# Editing a minibinder against FliT

The target was the bacterial flagellar protein FliT.

Target sequence: MAEHTAEAVLNLLKSWREAICTQVKALQEGNIETLEGFMQQSSKIQLHLQEIFKTSPRVLRDRQIAGLLRELHQDQGSIIEYLKGQTDELAREIATLRRNRTSLGGYKKKKDPSPRFMSKRT

Starting binder: KFEELEKIYAEARKLMKDVQKKYKELAEEFFSGNDNNKEPLDFAIDIQIDIVIITIPAFKVKKMIKKLK

The two are predicted to dock like this:
């Protein structure tokens, strides 16, 4: 395997991992524009890597490259677990808000049928 | 308002469930041995795209709850 091909893949994978780290920070800060920008950056890295893998598939046997791919997968798993924790916490917050709105009289502002309507229908 | 918040949360939860399933399936195919019917890079990209797709609805719900407090 040519050393230049493996070096190119390693550099692209390291750049991709850096993009994921920035993506994680954007997730934590709620910066949606930054997330969209890194989706485009990731797509460019992906297209470049796909072309190299089609041309030189044996680079996937390189120990460093296989290791970085495993680390990228683990990074994505950590992001998924973070988001699951956030959605679970939001579920509990939503349940609390539902109880509070019911207690605070959300149902009391409900328009009860007026007696004139009910009386006339009999 | 509150019903819209619950609808957005339900969508985010469904997306999270789908992403978790896809992540498990890709991990089993990618790391289970030398069965390379699908390239490892395609797996990583599919997972990252799915993560970003779920992120935006989850942040919307988080922002809406903050406004309601």
């Amino acid at each position: 395997m040519a050393e230049h091909t493996a070096e190119a893949v390693l550099n692209l994978l390291k750049s991709w991992r850096e993009a994921i780290c920035t993506q994680v920070k954007a997730l934590q800060e709620g910066n949606i524009e930054t997330l969209e920008g890194f989706m485009q950056q990731s797509s460019k890295i992906q297209l470049h890597l796909q072309e190299i893998f089609k041309t030189s598939p044996r680079v996937l046997r390189d120990r460093q490259i296989a290791g970085l791919l495993r680390e990228l997968h683990q990074d994505q798993g950590s992001i998924i677990e973070y988001l699951k924790g956030q959605t679970d916490e939001l579920a509990r917050e939503i349940a609390t808000l539902r109880r509070n709105r019911t207690s605070l009289g959300g149902y009391k502002k409900k328009k009860d049928p007026s007696p004139r309507f009910m009386s006339k229908r009999t | 308002k509150f019903e819209e918040l619950e609808k957005i949360y339900a969508e985010a939860r469904k997306l999270m469930k789908d992403v978790q399933k896809k992540y498990k399936e890709l991990a089993e195919e990618f790391f289970s041995g030398n069965d390379n019917n699908k390239e490892p890079l395609d797996f990583a990209i599919d997972i990252q795209i799915d993560i970003v797709i779920i992120t935006i609805p989850a942040f919307k719900v988080k922002k809406m709850i903050k406004k309601l407090k």

Nothing was tested in a lab, so every structure and every change in binding below is a model's prediction.

## Round 1: Phe31→Lys

The binder's Phe31, at the end of helix 1, rested against target Arg70 and His73. In the Phe31→Lys variant, predicted recognition of the target was far better, and it became the template.

The lysine made no lasting contact itself. However, binder Phe30 gained target His73, and binder Asn37 settled against target Leu60, forming a hydrogen bond between their backbones. Removing the bulky ring may have let this end of the binder seat better.

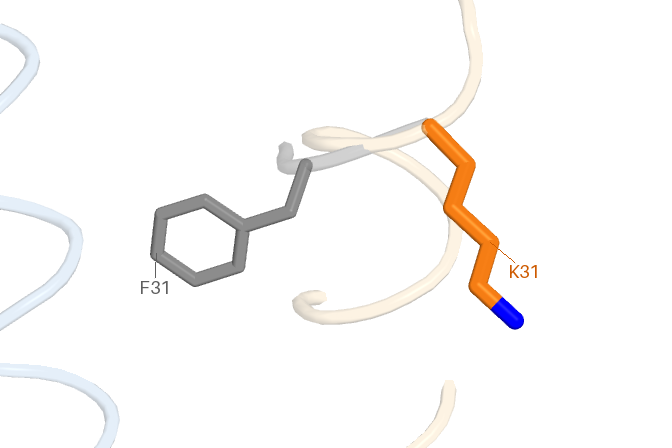
Phe31→Lys with the old binder overlaid on the new pose, old side chain gray and new one orange; no target residue (blue in these close-ups) is near enough to draw. In every panel, a dashed line is a polar contact in that particular model; the text goes by what most predictions agree on, which may be fewer bonds.

## Round 2: Asn37→Asp

Asn37, early in binder helix 2, hydrogen-bonded to the backbone of target Leu60 and Asp62 and lay against Leu60, Ala66 and Leu69. The edit was predicted to hurt binding.

Aspartate kept no steady contact, and binder Leu26 and Phe30 lost target His73 and Leu69, respectively. Asparagine's amide can donate hydrogen bonds to backbone carbonyls, whereas a carboxylate cannot, which probably explains the loss.

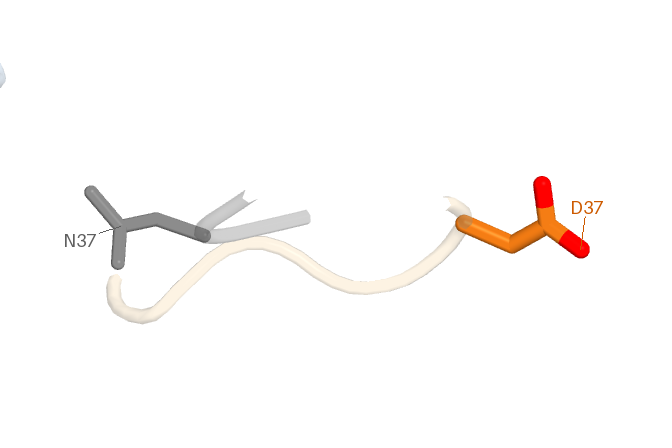
Asn37→Asp with the old binder overlaid on the new pose and no target residue within drawing range.

## Round 3: Ile49→Gly

Ile49, in the middle of binder helix 2, only grazed target Gln46. Under Ile49→Gly, computed affinity fell sharply.

The model could not place this variant on FliT with confidence, so there were no new contacts to interpret. Glycine favors flexibility over helix formation, and it may have destabilized the helix carrying much of the interface.

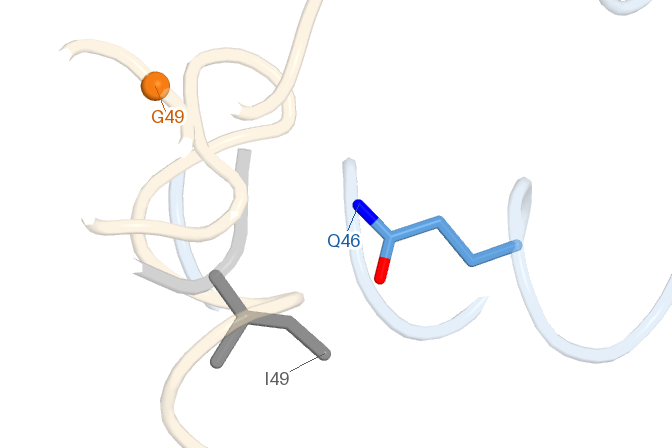
Ile49→Gly with the variant overlaid on the earlier design's pose, beside target Gln46.

## Round 4: Phe2→Val

Phe2, at the start of binder helix 1, lay against target Ile94, Leu97, Arg98 and Arg101. With valine there, modelled recognition was poorer.

Valine only brushed the arginines, and a salt bridge from binder Arg13 to target Asp88 disappeared. The patch seemed to need a broad side chain that could cover both the aliphatic residues and the arginine stems.

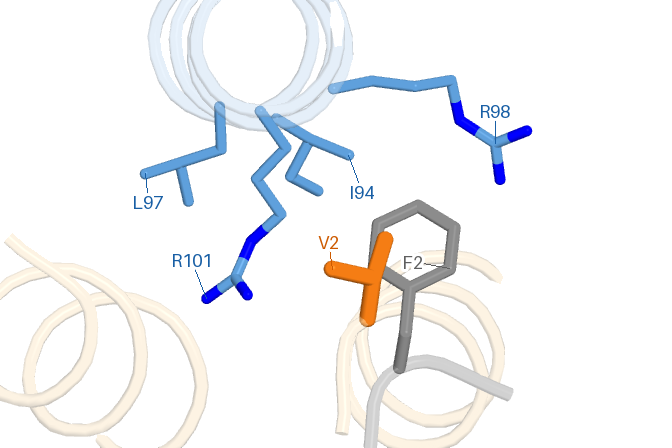
Phe2→Val with target Ile94, Leu97, Arg98 and Arg101.

## Round 5: Leu68→Arg

Leu68, at the end of binder helix 2, leaned on target Leu97. The edit was predicted to hurt binding badly.

Arginine left Leu97 and made only glancing contact with target Leu104. Binder Asn37 also lost its bond to the backbone of target Asp62, and small packing gains elsewhere did not compensate. The likely cost was trading a hydrophobic contact for a positive charge near an arginine-rich stretch of FliT.

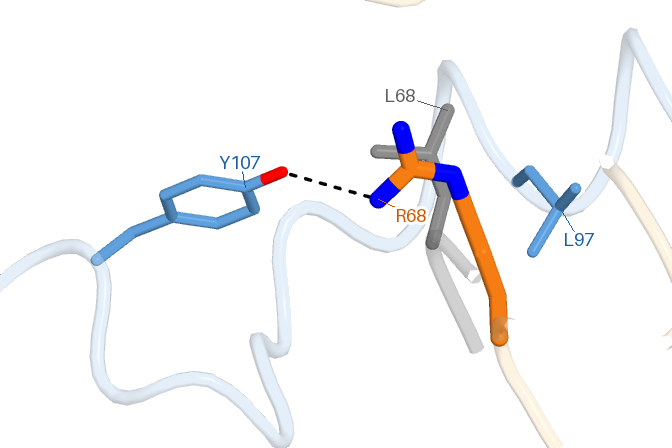
Leu68→Arg with target Leu97 and Tyr107.

## Round 6: Lys62→Gln

Lys62, in binder helix 2, hydrogen-bonded to target Gln86 and lay along Leu90. Under Lys62→Gln, predicted affinity went down.

Glutamine kept Leu90 but lost the hydrogen bond. Farther away, binder Arg13 lost its salt bridge and binder Asn37 lost bonds to the target backbone. Those distant changes may have mattered as much as the local one.

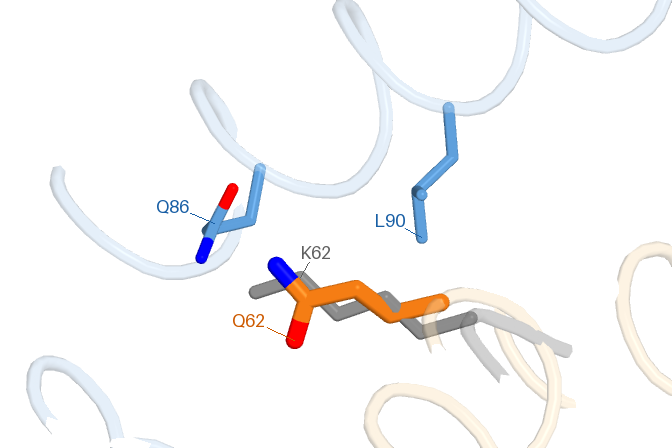
Lys62→Gln with target Gln86 and Leu90.

## Round 7: Phe2→Leu

The template still had Phe2 across target Ile94, Leu97, Arg98 and Arg101. In the leucine variant, computed recognition was poorer.

Leucine held only Arg98. Together with the valine result, this suggested that hydrophobicity alone was insufficient and that the ring's size and flat face mattered.

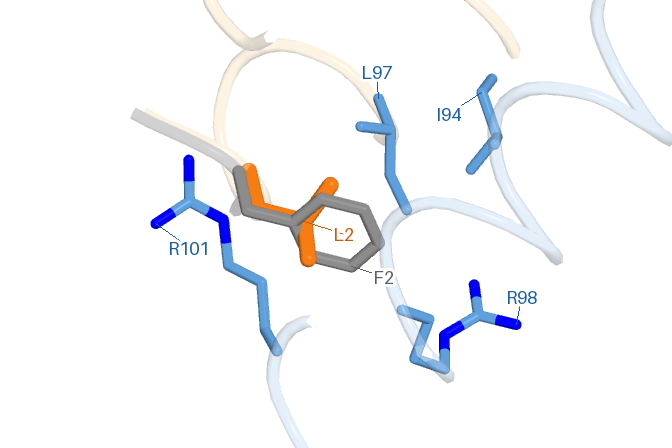
Phe2→Leu with target Ile94, Leu97, Arg98 and Arg101.

## Round 8: Leu26→Met

Leu26, in binder helix 1, touched target His73. The edit seemed not to matter for predicted binding, and the template stayed unchanged.

Methionine had no steady partner, but binder Pro40 gained a backbone hydrogen bond to target His73 and binder Ala44 reached target Trp16, perhaps offsetting the loss. Binder Arg13's salt bridge vanished here too, so losing it did not necessarily carry a penalty.

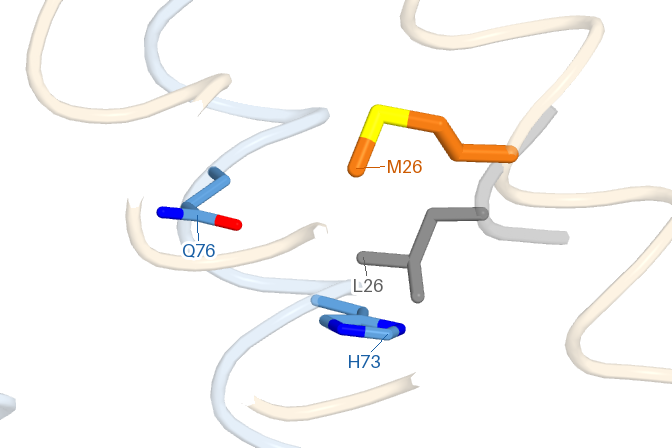
Leu26→Met with target His73 and Gln76.

## Round 9: Ile65→Gln

The binder's Ile65, late in helix 2, sat against target Glu93 and Leu97. Under Ile65→Gln, modelled affinity dropped.

Glutamine hydrogen-bonded to Glu93 but gave up Leu97, while binder Met16 and Lys62 lost target Ile80 and Leu90, respectively. An exposed hydrogen bond competes with water and was probably a poor trade for nonpolar packing.

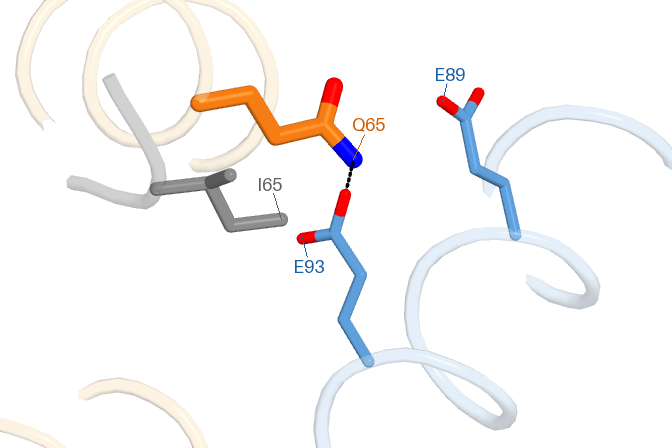
Ile65→Gln with the old binder overlaid on the new pose, near target Glu89 and Glu93.

## Round 10: Gln20→Asp

Gln20, midway along binder helix 1, lightly touched target Ile80 and Lys84. In the aspartate variant, predicted recognition was poorer.

Aspartate formed a salt bridge with Lys84 but also sat close to the negatively charged target Glu81, and binder Arg13's bridge was lost. Repulsion, along with aspartate's low helix propensity, may have outweighed the new attraction.

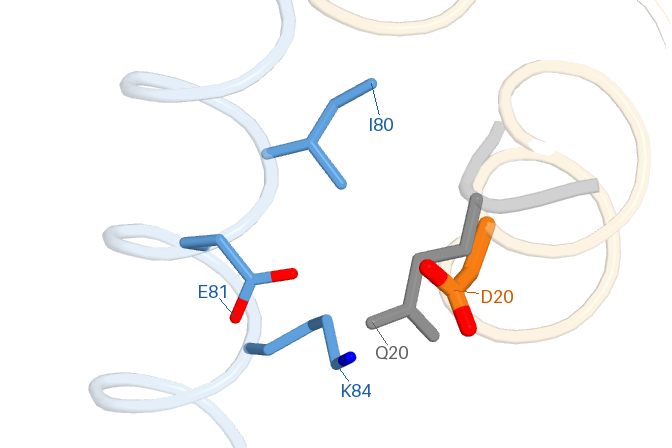
Gln20→Asp with target Ile80, Glu81 and Lys84.

## Round 11: Ile45→Met

Ile45, in binder helix 2, nestled against target Trp16, Gln46 and Gln50. In the model, the edit appeared to hurt binding.

Methionine kept the same partners, so the local contacts did not explain the drop. Binder Asn37 did lose backbone bonds to target Leu60 and Asp62, possibly reflecting a small shift of the helix.

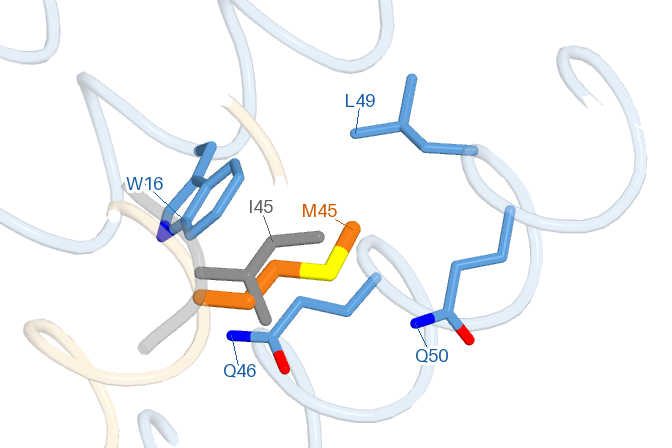
Ile45→Met with target Trp16, Gln46, Leu49 and Gln50.

## Round 12: Ile65→Ala

This edit shortened the binder side chain that contacted target Glu93 and Leu97. Under Ile65→Ala, computed affinity went down.

Alanine scarcely reached Glu93 and missed Leu97, and binder Arg13's bridge was again absent. Both a polar and a small replacement had now lost Leu97, suggesting that the position needed nonpolar bulk.

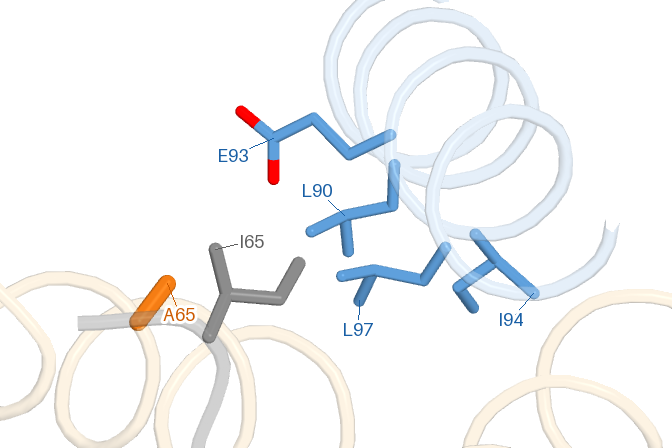
Ile65→Ala with target Leu90, Glu93, Ile94 and Leu97.

## Round 13: Ala44→Leu

Ala44, in binder helix 2, engaged FliT through a backbone hydrogen bond to Gln76. In the Ala44→Leu variant, predicted recognition was far better, and it became the template, with Lys31 retained.

Leucine kept that bond and fitted among target Trp16, Leu69, Leu72 and His73. Binder Gln48 exchanged its hydrogen bond to target Gln23 for bonds to Trp16, Ser42 and Gln46, while binder Ile45 and Phe59 gave up target Trp16 and Leu35, respectively. The gain most likely came from filling a largely hydrophobic pocket that alanine had left open.

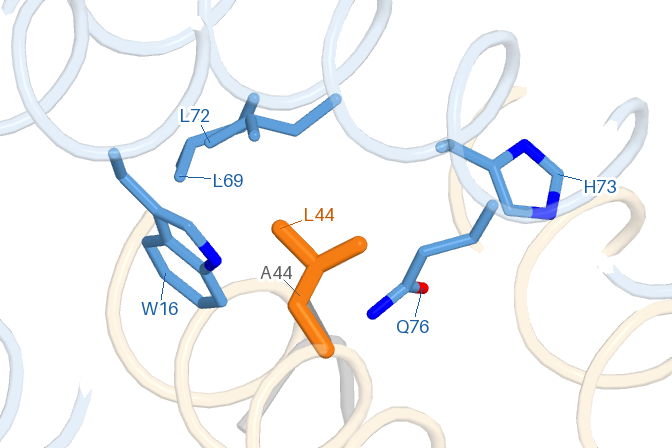
Ala44→Leu with target Trp16, Leu69, Leu72, His73 and Gln76.

## Round 14: Lys62→Gln

On the new template, binder Lys62 still bonded to target Gln86 and touched Leu90. This time the edit seemed not to matter for predicted binding, and it was not kept.

Glutamine again kept only Leu90, but binder Asn37 now gained a bond to the backbone of target Leu60, and binder Phe59 reached target Asn31. The same local loss had given different outcomes, so the Gln86 bond was probably dispensable when the rest of the interface held firm.

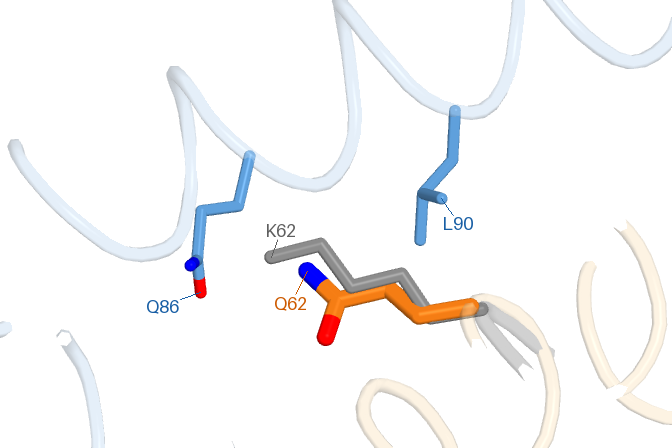
Lys62→Gln on the Leu44 template, with target Gln86 and Leu90.

## Round 15: Lys38→Arg

Lys38, early in binder helix 2, lay against target Phe53. Under Lys38→Arg, modelled affinity held steady, and the lysine stayed.

Arginine kept that contact, presumably because either long stem can rest on a ring. Binder Glu3 gained a salt bridge to target Arg101, while binder Phe30 lost a backbone bond to target Arg70.

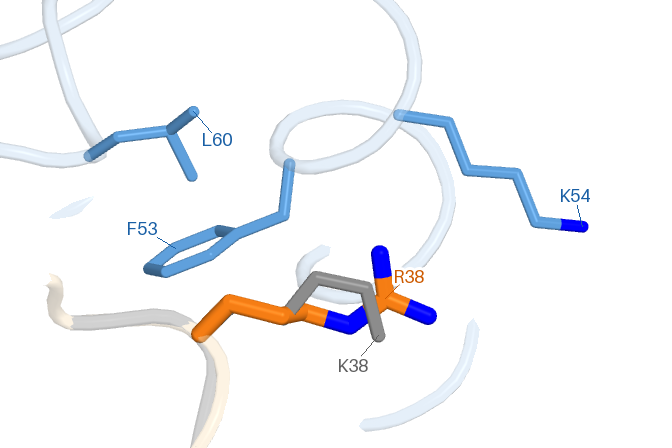
Lys38→Arg with target Phe53, Lys54 and Leu60.

## Round 16: Ala27→Thr

Ala27, in binder helix 1, just brushed target His73. In the threonine variant, computed recognition was poorer.

Threonine hydrogen-bonded to His73, but binder Tyr23 rearranged its own bonding to that residue, and binder Gln48 lost target Phe38 and Ser42. The branched side chain, less suited to a helix than alanine, may have disturbed a close fit.

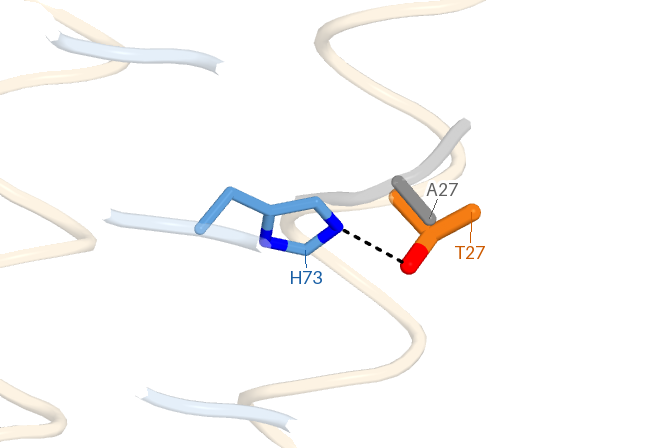
Ala27→Thr with target His73.

## Round 17: Asp35→Glu

Asp35, in the loop between the binder's helices, formed a salt bridge with target Arg61. The edit was expected to hurt binding.

Despite having the same charge, glutamate found no stable partner, and binder Val52 lost target Leu35. The extra methylene probably misplaced the carboxylate or altered the loop's shape.

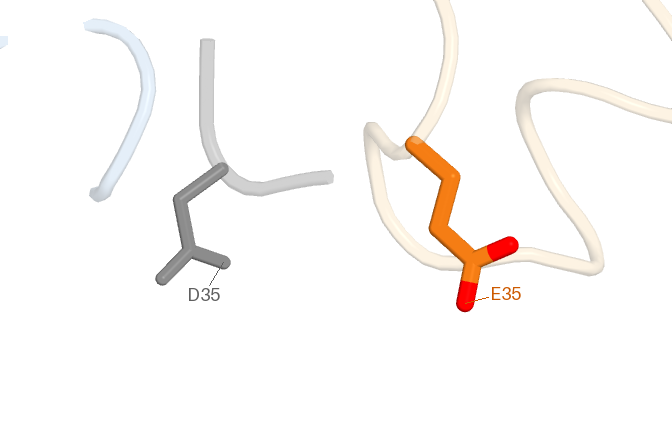
Asp35→Glu with the old binder overlaid on the new pose and no target residue close enough to show.

## Round 18: Ile47→His

Ile47, in binder helix 2, pressed against target Gln76. Under Ile47→His, predicted affinity fell steeply.

Histidine hardly met Gln76. Binder Tyr23 lost its backbone bond to target His73, and binder Asn37 lost target Phe53 and its bond to Val59, despite gains at binder Leu44 and Gln48. A polar ring may have fitted poorly here and shifted both helices.

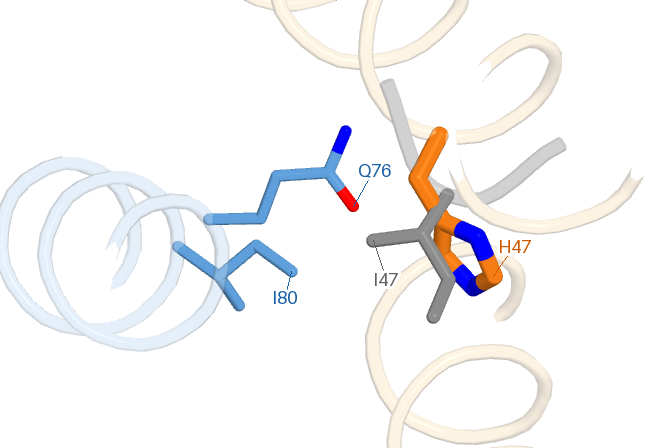
Ile47→His with target Gln76 and Ile80.

## Round 19: Ile54→Val

Ile54, in binder helix 2, touched target Leu83. In the valine variant, modelled recognition was intact but no better, so the template was unchanged.

Valine still reached Leu83, and binder Asn37 gained a bond to the backbone of target Leu60. Isoleucine's extra carbon apparently contributed little.

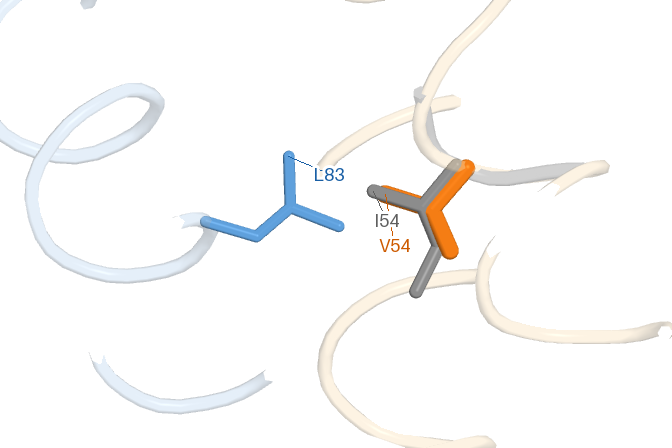
Ile54→Val with target Leu83.

## What FliT wants from a binder

The best design was Phe31→Lys/Ala44→Leu, with a confidently modelled interface and far better predicted binding than the start.

Final binder: KFEELEKIYAEARKLMKDVQKKYKELAEEFKSGNDNNKEPLDFLIDIQIDIVIITIPAFKVKKMIKKLK

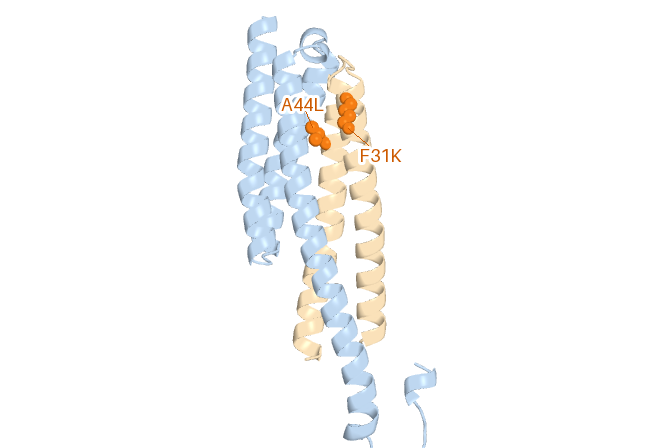
The final complex, with FliT pale blue, the binder pale orange and the side chains that differ from the start as orange spheres.

The predictions favored well-fitted hydrophobic side chains along both binder helices. Leucine at binder position 44 suited the pocket of target Trp16, Leu69, Leu72 and His73. Binder Phe2, Ile65 and Leu68 converged on target Leu97, and every replacement there fared worse. Isoleucine was preferred at binder positions 45, 47 and 49, whereas valine sufficed at 54. At position 31, a lysine with no steady contact beat a contacting phenylalanine.

The favored polar contacts depended on precise chemistry: binder Asn37 against the target backbone around Val59 to Asp62, and binder Asp35 against target Arg61. Binder positions 26 and 38 tolerated conservative edits, while tolerance at 62 depended on the template. Binder Tyr9, Met16, Tyr23, Phe30, Gln48, Ile51 and Phe59 also carried much of the modelled interface, but were never edited.

The predictions argued against glycine within helix 2, smaller or polar residues at the Leu97 patch, histidine at binder position 47 and an acid beside target Glu81. New hydrogen bonds or salt bridges at binder positions 20, 27 and 65 all came with weaker predicted binding, so the model favored preserving the overall fit over adding an isolated polar contact.